The target was mitochondrial succinate dehydrogenase assembly factor 2 from Cucujiformia.

Target sequence: MLENDLLLSTFVAKYLESFSLEQIEDYDKLINGPSNDWDIYYWASDIKPVPEEYDHEVMKMLRLHCKNLNKESRIRQPDLN

Starting antibody Fv, numbered sequentially along each chain: VH: QVQLQQSDAELVKPGASVKISCKASGYTNTYYDMHWVKQKPEQGLEWIGYIFLESGTTKYNEKFKGKATLTADKSSSTAYMQLNSLTSEDSAVYFCKMYGGAYWGQGTTLTVSS VL: DIVMTQSQKFMSTSLGNRVSVTCKASQNIDNYLAWFQQKPGQSPKTLIYSASNRYSGVPDRFTGSGSGTDFTLTINNVQSEDLAEYFCQQYQSYPLTFGGGTKLEIK

The two are predicted to dock like this:
């Protein structure tokens, strides 16, 4: 799913280096747990409730990242000179 | 250990408004959803909505749009629910609940009486 | 909205017995179901998530089972402190919805 790939790739690019071991494990469970890539997008975009078993800090960061991506696409980035 | 402390019971007249607070202590960040739940005396539970403290994003049960307004002060880790145009049907115990981790406030009893 | 039905409003049992509280969803919710316990005069306490996973500190005599639309909370070796009302709740779809509750009495 293209939206999910963009969401996850930009999330990893922004946060991966700062993740603790626990955060990496939570991220791995999220990516490897759901049988449907649409579900991760639906949870991150708040279309569906996040399941209790995935409602950890990494998921909350992903939800905020999803909201910030939408906000950034509306707000024109300053040009780098 | 996370604890949710709600404001005291309220006795109000029909037509008034009330603002119930829920303060989280023992939790050091604002990356959480605070949910609100209505329990009518001796019966069922209804989900009202939530607020994500970090961003202020809200989601409401359609039944409570216009009745409830959810806000938060993330600097004090406090969520608020305002209930407007009160009627006897709004008499209930209201709980805040932090989603994930299963922490519930002690409840705030609202009595709307003429 | 997904309607959650607990067909038994009251149940009575004796200490040490096994009881089962049932919950039926009006449509498939996979395993996105929680069970709560509410003792008289107290706020609810979460017992089970994902239909069958116990929260930390919940005695192992509480077990959850089921998936799809039919769910069961089983209490083995009922203790006096299990006097409470039990609710199911689905979290598959908004709005989040609760069952009507089952009051367990211990005679």
């Amino acid at each position: 799913m293209l939206e999910n790939d963009l969401l996850l790739s930009t999330f990893v690019a922004k946060y991966l280096e700062s993740f603790s071991l626990e955060q990496i494990e939570d991220y791995d469970k999220l990516i490897n747990g759901p049988s449907n890539d649409w579900d991760i997008y639906y949870w991150a975009s708040d279309i569906k409730p996040v399941p209790e078993e995935y409602d950890h800090e990494v998921m909350k960061m992903l939800r905020l990242h999803c909201k910030n991506l939408n906000k950034e696409s509306r707000i024109r980035q300053p040009d780098l000179n | 250990q996370v604890q949710l402390q709600q404001s005291d019971a309220e006795l109000v007249k029909p037509g008034a408004s009330v603002k119930i607070s829920c303060k989280a202590s023992g939790y050091t960040n604002t990356y959480y959803d605070m949910h609100w739940v209505k329990q009518k005396p001796e019966q069922g539970l209804e989900w009202i909505g939530y607020i994500f403290l970090e961003s202020g994003t809200t989601k409401y049960n359609e039944k409570f749009k216009g009745k409830a307004t959810l806000t938060a002060d993330k600097s004090s880790s406090t969520a608020y629910m305002q209930l407007n145009s009160l009627t006897s049907e709004d008499s209930a115990v209201y709980f805040c609940k932090m989603y994930g981790g299963a922490y519930w406030g002690q409840g705030t009893t609202l009595t709307v009486s003429s | 909205d997904i309607v959650m039905t607990q067909s038994q409003k009251f149940m009575s049992t004796s200490l040490g017995n096994r009881v089962s509280v049932t919950c039926k969803a009006s449509q498939n919710i996979d395993n996105y179901l929680a069970w709560f316990q509410q003792k008289p005069g107290q706020s609810p306490k979460t017992l089970i998530y994902s239909a069958s996973n116990r929260y930390s500190g919940v005695p192992d005599r509480f077990t959850g089972s089921g998936s799809g639309t039919d769910f069961t909370l089983t209490i083995n070796n009922v203790q006096s402190e299990d006097l409470a009302e039990y609710f199911c709740q689905q979290y598959q779809s908004y709005p989040l919805t609760f069952g009507g509750g089952t009051k367990l009495e211990i005679k």

All structures were computer models, and all effects on binding were predicted from them rather than measured.

The first mutant carried A to G at VH position 102 and S to N at VL position 93. It was predicted to bind better and became the running best. VH position 102 had no lasting contact before or after, and VL N93 grazed target K48 and P49 where serine had grazed only P49. These contacts did not explain the gain.

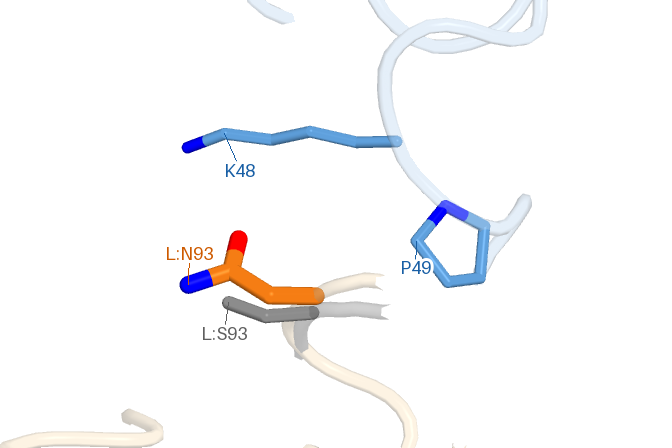
S to N at VL position 93, with the old side chain gray, the new one orange, and target K48 and P49 blue. These views use one predicted model apiece and draw its polar contacts as dashes; the description keeps to bonds found in a majority of the models.

With G to N at VH position 100 and Y to H at VL position 94, the predicted effect was negative. VH N100 hydrogen-bonded to the backbone of target D55, which glycine had only brushed. VL H94 stayed against target K48 and P49 but traded tyrosine's packing against I47 for a backbone hydrogen bond. The new bonds may not have compensated for a smaller ring or a less flexible loop.

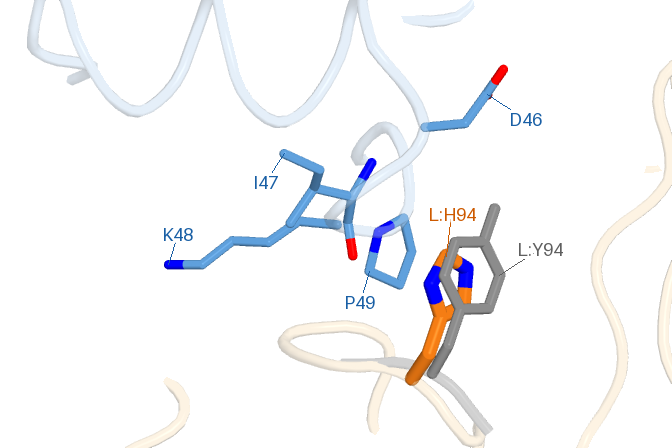
Y to H at VL position 94, beside target D46, I47, K48 and P49.

Y to R at VH position 99, together with Y to H at VL position 32, was predicted to improve binding greatly, and both were carried forward. In CDR-H3, arginine kept tyrosine's hydrogen bond to the target V50 backbone and added a salt bridge to E52, plausibly suiting this acidic loop. VL H32 lay against target P51 as tyrosine had. Elsewhere, VH D33 gained a salt bridge to target K60.

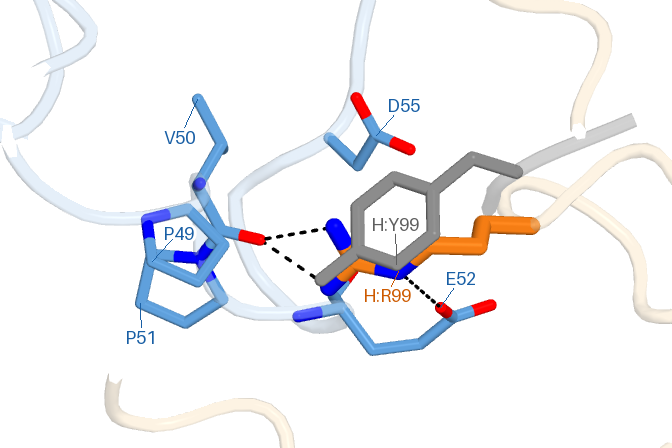
Y to R at VH position 99, with target V50, E52 and D55.

Next came S to D at VH position 55 and H back to Y at VL position 32. Predicted to bind better, this mutant became the running best. The CDR-H2 serine had only skimmed target L64, whereas aspartate formed a salt bridge with K67. The restored VL tyrosine reached target W43 as well as P51. Charge pairing, the larger ring or both could have helped.

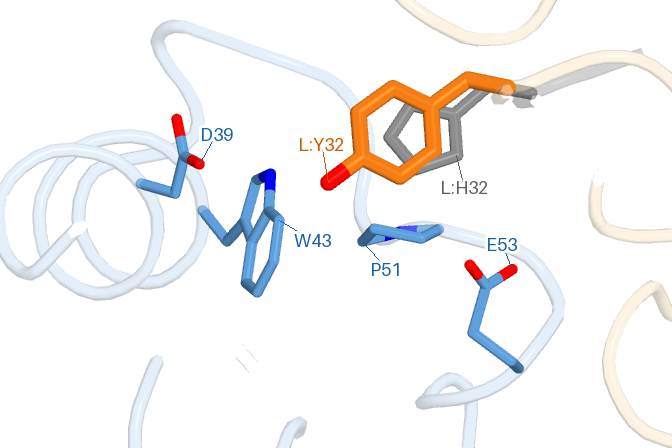
H to Y at VL position 32, near target W43 and P51.

A mutant with Y to L at VH position 50 and R to Y at VH position 99 was predicted to bind far worse. Leucine, lacking a hydroxyl, lost the hydrogen bonds to target D46 and R63. VH Y99 merely brushed target E52 and D55, without arginine's salt bridge or its bond to the V50 backbone. Losing polar anchors in separate loops probably explained the decline.

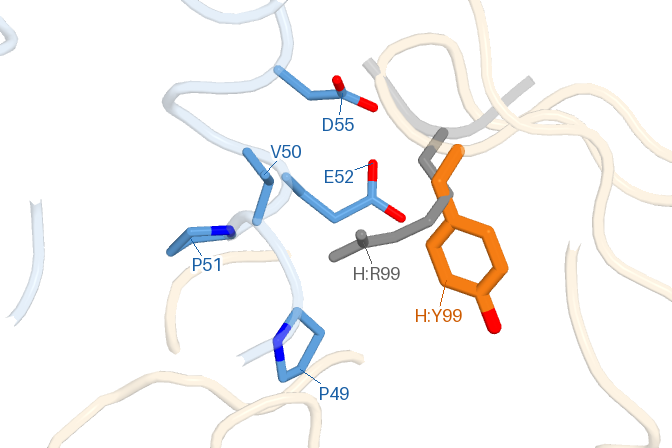
R to Y at VH position 99, with target V50, E52 and D55.

Replacements of D to T at VH position 55 and T to V at VH position 57 were predicted to impair binding severely. Both old residues had engaged target K67, aspartate by a salt bridge and threonine by a hydrogen bond. Now VH T55 only grazed target L64, and VH V57 offered the lysine only packing. This suggested that target K67 favored polar partners.

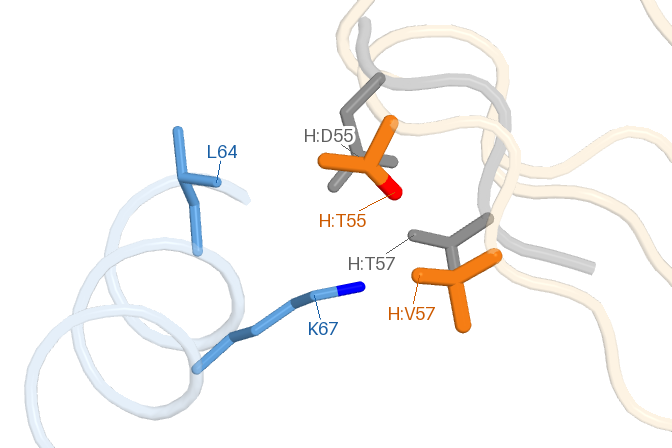
D to T at VH position 55 and T to V at VH position 57, beside target L64 and K67.

For F to K at VH position 52 with Y to H at VL position 91, the predicted effect was strongly negative. Phenylalanine had rested against target K60; lysine formed a salt bridge with D46 but sat near R63, where repulsion may have offset it. VL H91 kept contact with target P51 while losing tyrosine's packing against E52 and hydrogen bond to E53.

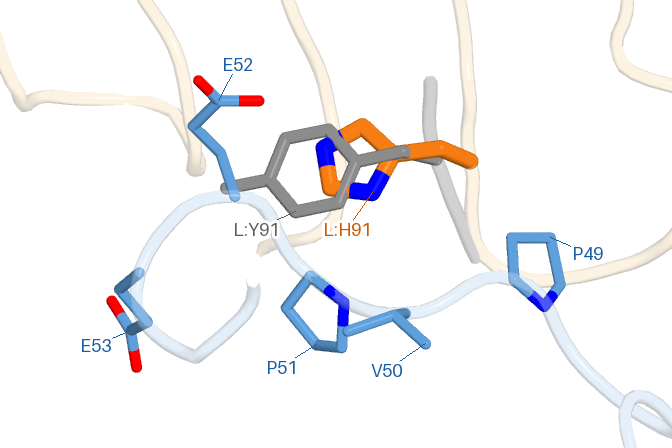
Y to H at VL position 91, with target P51, E52 and E53.

Y to F at VH position 31 and Y to W at VH position 50 gave a mutant predicted to bind worse. VH F31 still lay along target E57, K60 and M61 but no longer reached L64. VH W50 leaned against target D46 without tyrosine's hydrogen bonds to D46 and R63. Keeping both residues aromatic was apparently not enough.

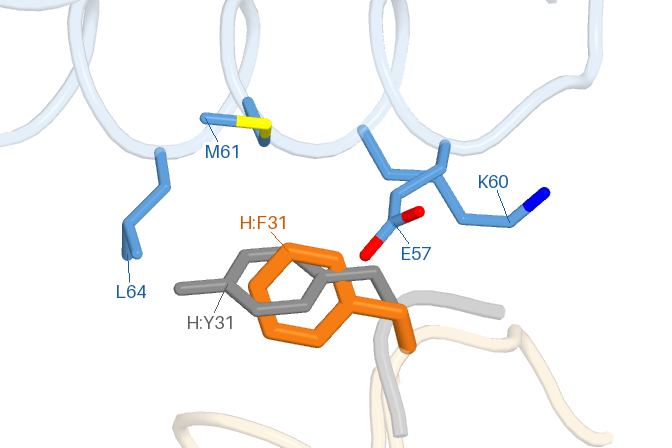
Y to F at VH position 31, with target E57, K60, M61 and L64.

Combining G to H at VH position 101 with Y to K at VL position 91 was predicted to impair binding greatly. Neither residue at VH position 101 made a stable contact. The antibody adopted another pose, with VL K91 forming a salt bridge to target E22 in place of tyrosine's contacts with P51, E52 and E53. The new pairing seemed a poor substitute for that fit.

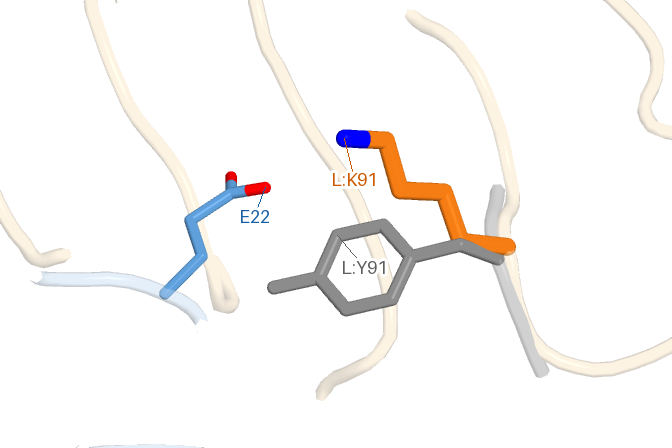
Y to K at VL position 91, near target E22, with the old binder overlaid on the new pose.

The mutant bearing S to K at VL position 50 and N to F at VL position 93 was predicted to bind worse. The pose again changed: serine's hydrogen bond to target E53 gave way to a lysine salt bridge with E25. VL position 93 remained peripheral, brushing target E52 instead of K48 and P49. A long side chain may have fitted poorly where serine had been.

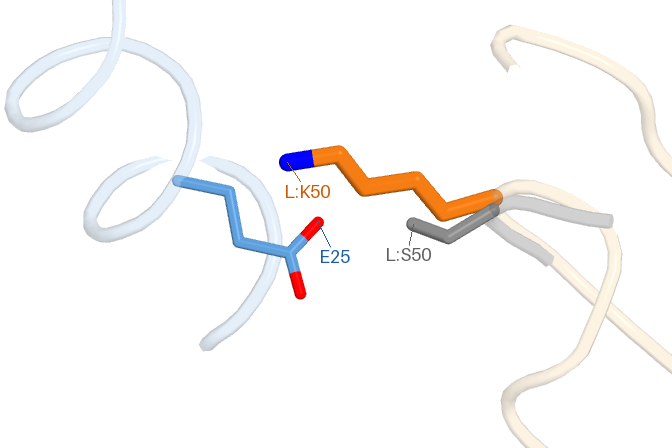
S to K at VL position 50, near target E25, with the old binder overlaid on the new pose.

When D to G at VH position 33 accompanied Y to L at VL position 94, the predicted effect was strongly negative. The mutant could not be placed reliably, so its contacts were unknown. Aspartate had formed salt bridges with target K60 and R63, while tyrosine had hydrogen-bonded to target D46 and covered D46 through P49. Glycine and leucine lacked the necessary polar groups, a likely cause.

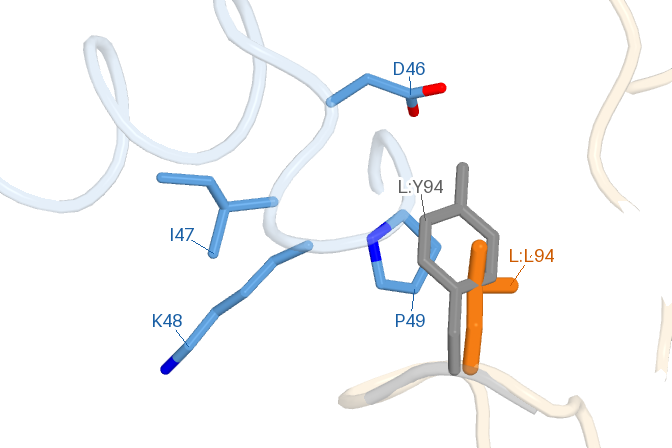
Y to L at VL position 94, with the mutant superposed on the earlier pose beside target D46 through P49.

D to Q at VH position 33 plus Y to F at VL position 91 was predicted to impair binding markedly. Neutral glutamine lost the salt bridges to target K60 and R63, only grazing the latter. VL F91 brushed target P49 and gave up tyrosine's contacts with P51, E52 and E53. The missing charge, the missing hydroxyl or both probably mattered.

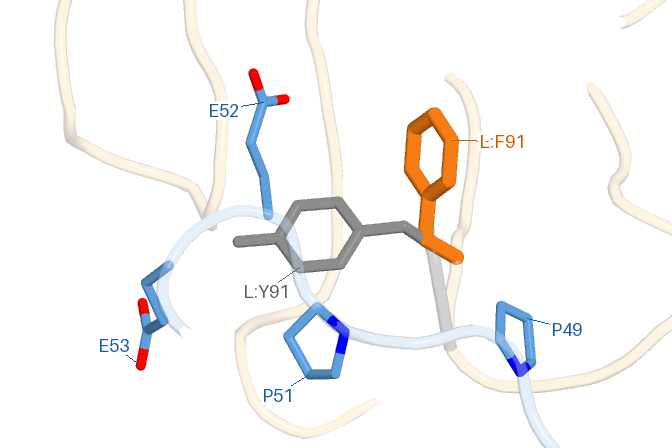
Y to F at VL position 91, with target P49, P51, E52 and E53.

With Y to F at VL position 55 and Q to L at VL position 92, the antibody was predicted to bind worse. Tyrosine had both packed against and hydrogen-bonded to target E52; phenylalanine held no lasting contact. VL L92 settled against target E53, where glutamine had only skimmed K48 and P49, but this apparently did not make up the loss.

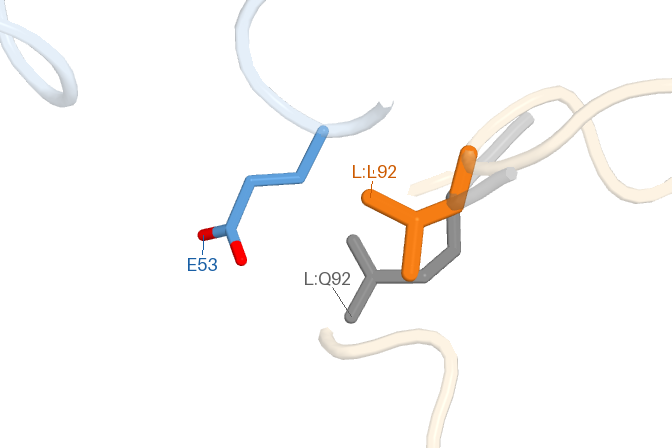
Q to L at VL position 92, near target E53, with the old binder overlaid on the new pose.

The predicted effect of R to K at VH position 99 and Y to A at VL position 55 was strongly negative. Lysine kept the bond to the target V50 backbone but lay against target D55 and made no salt bridge with E52. Alanine also lost tyrosine's hold on that glutamate. In this pairing, positive charge alone did not reproduce arginine's contacts.

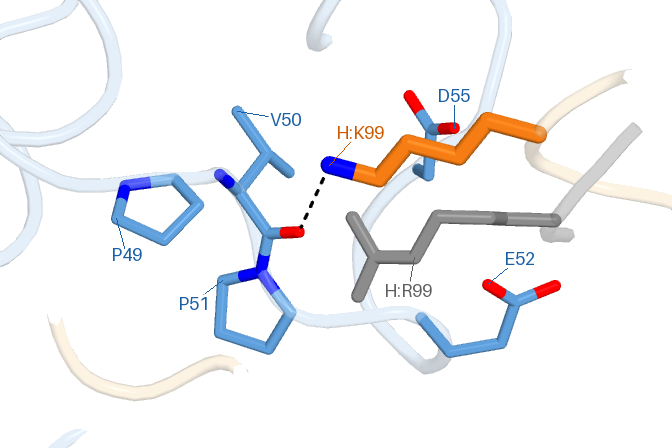
R to K at VH position 99, with target V50, E52 and D55.

Another mutant joined L to V at VH position 53 with D to S at VH position 55, and was predicted to bind much worse. Neither leucine nor valine engaged the target steadily. Serine only grazed target L64, forfeiting the salt bridge to K67, and VH Y31 lost target E57 and L64. The lost charge was a plausible cause, though valine might have altered the loop.

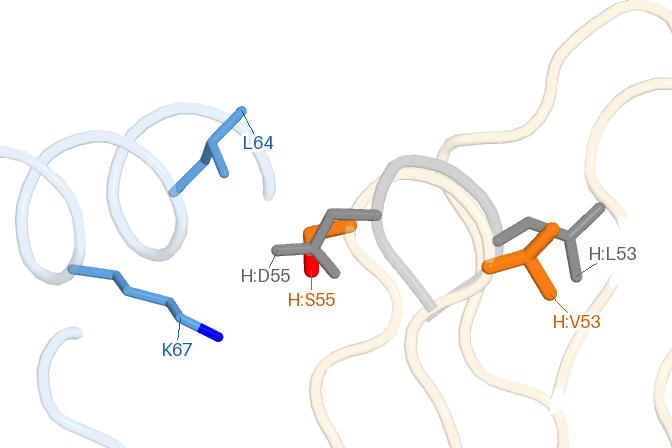
D to S at VH position 55 and L to V at VH position 53, with target L64 and K67.

T to D at VH position 57, paired with Y to V at VL position 55, was predicted to impair binding sharply. Aspartate turned threonine's hydrogen bond with target K67 into a salt bridge. However, valine lost tyrosine's contacts with target E52, and VH D33 lost its bridge to target K60. Those losses seemingly outweighed the added charge pair.

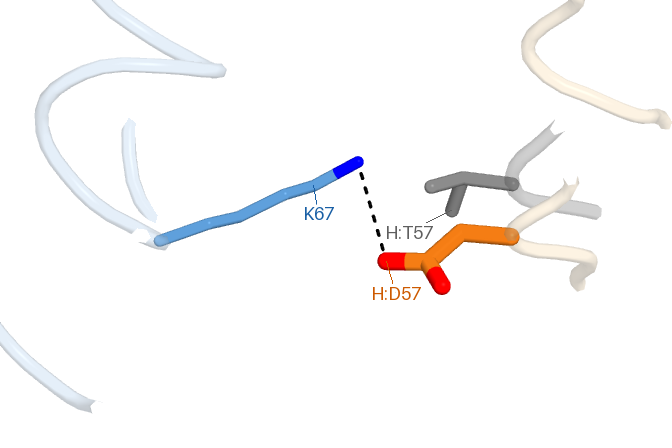
T to D at VH position 57, beside target K67.

The overall best was the fourth mutant, predicted to bind far better than the start. It carried S to D at VH position 55, Y to R at VH position 99, A to G at VH position 102 and S to N at VL position 93.

Final sequence: VH: QVQLQQSDAELVKPGASVKISCKASGYTNTYYDMHWVKQKPEQGLEWIGYIFLEDGTTKYNEKFKGKATLTADKSSSTAYMQLNSLTSEDSAVYFCKMRGGGYWGQGTTLTVSS VL: DIVMTQSQKFMSTSLGNRVSVTCKASQNIDNYLAWFQQKPGQSPKTLIYSASNRYSGVPDRFTGSGSGTDFTLTINNVQSEDLAEYFCQQYQNYPLTFGGGTKLEIK

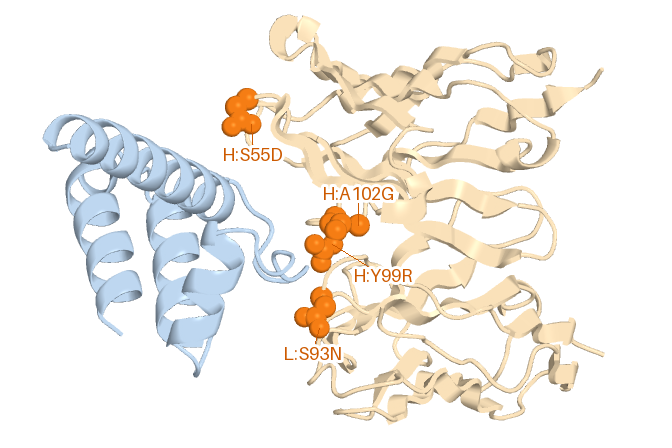
The whole final complex, with the target pale blue, the binder pale orange and side chains that differ from the start as orange spheres.

Because replacements came in pairs, preferences at single positions remained inferences. Facing the target's basic helix residues, the predictions favored aspartate at VH position 33 for K60 and R63, and aspartate at VH position 55 with threonine at 57 for K67. VH Y31 and F52 supplied aromatic packing, and VH Y50 linked target D46 and R63. Along the target loop from D46 to E53, they favored arginine at VH position 99, a small polar serine at VL position 50, and tyrosines at VL positions 32, 55, 91 and 94, the last three combining packing with hydrogen bonds. They disfavored neutralizing those aspartates, stripping interface tyrosines of their hydroxyls or rings, and introducing lysine at VH position 52 or VL positions 50 and 91, even when it found a new salt bridge.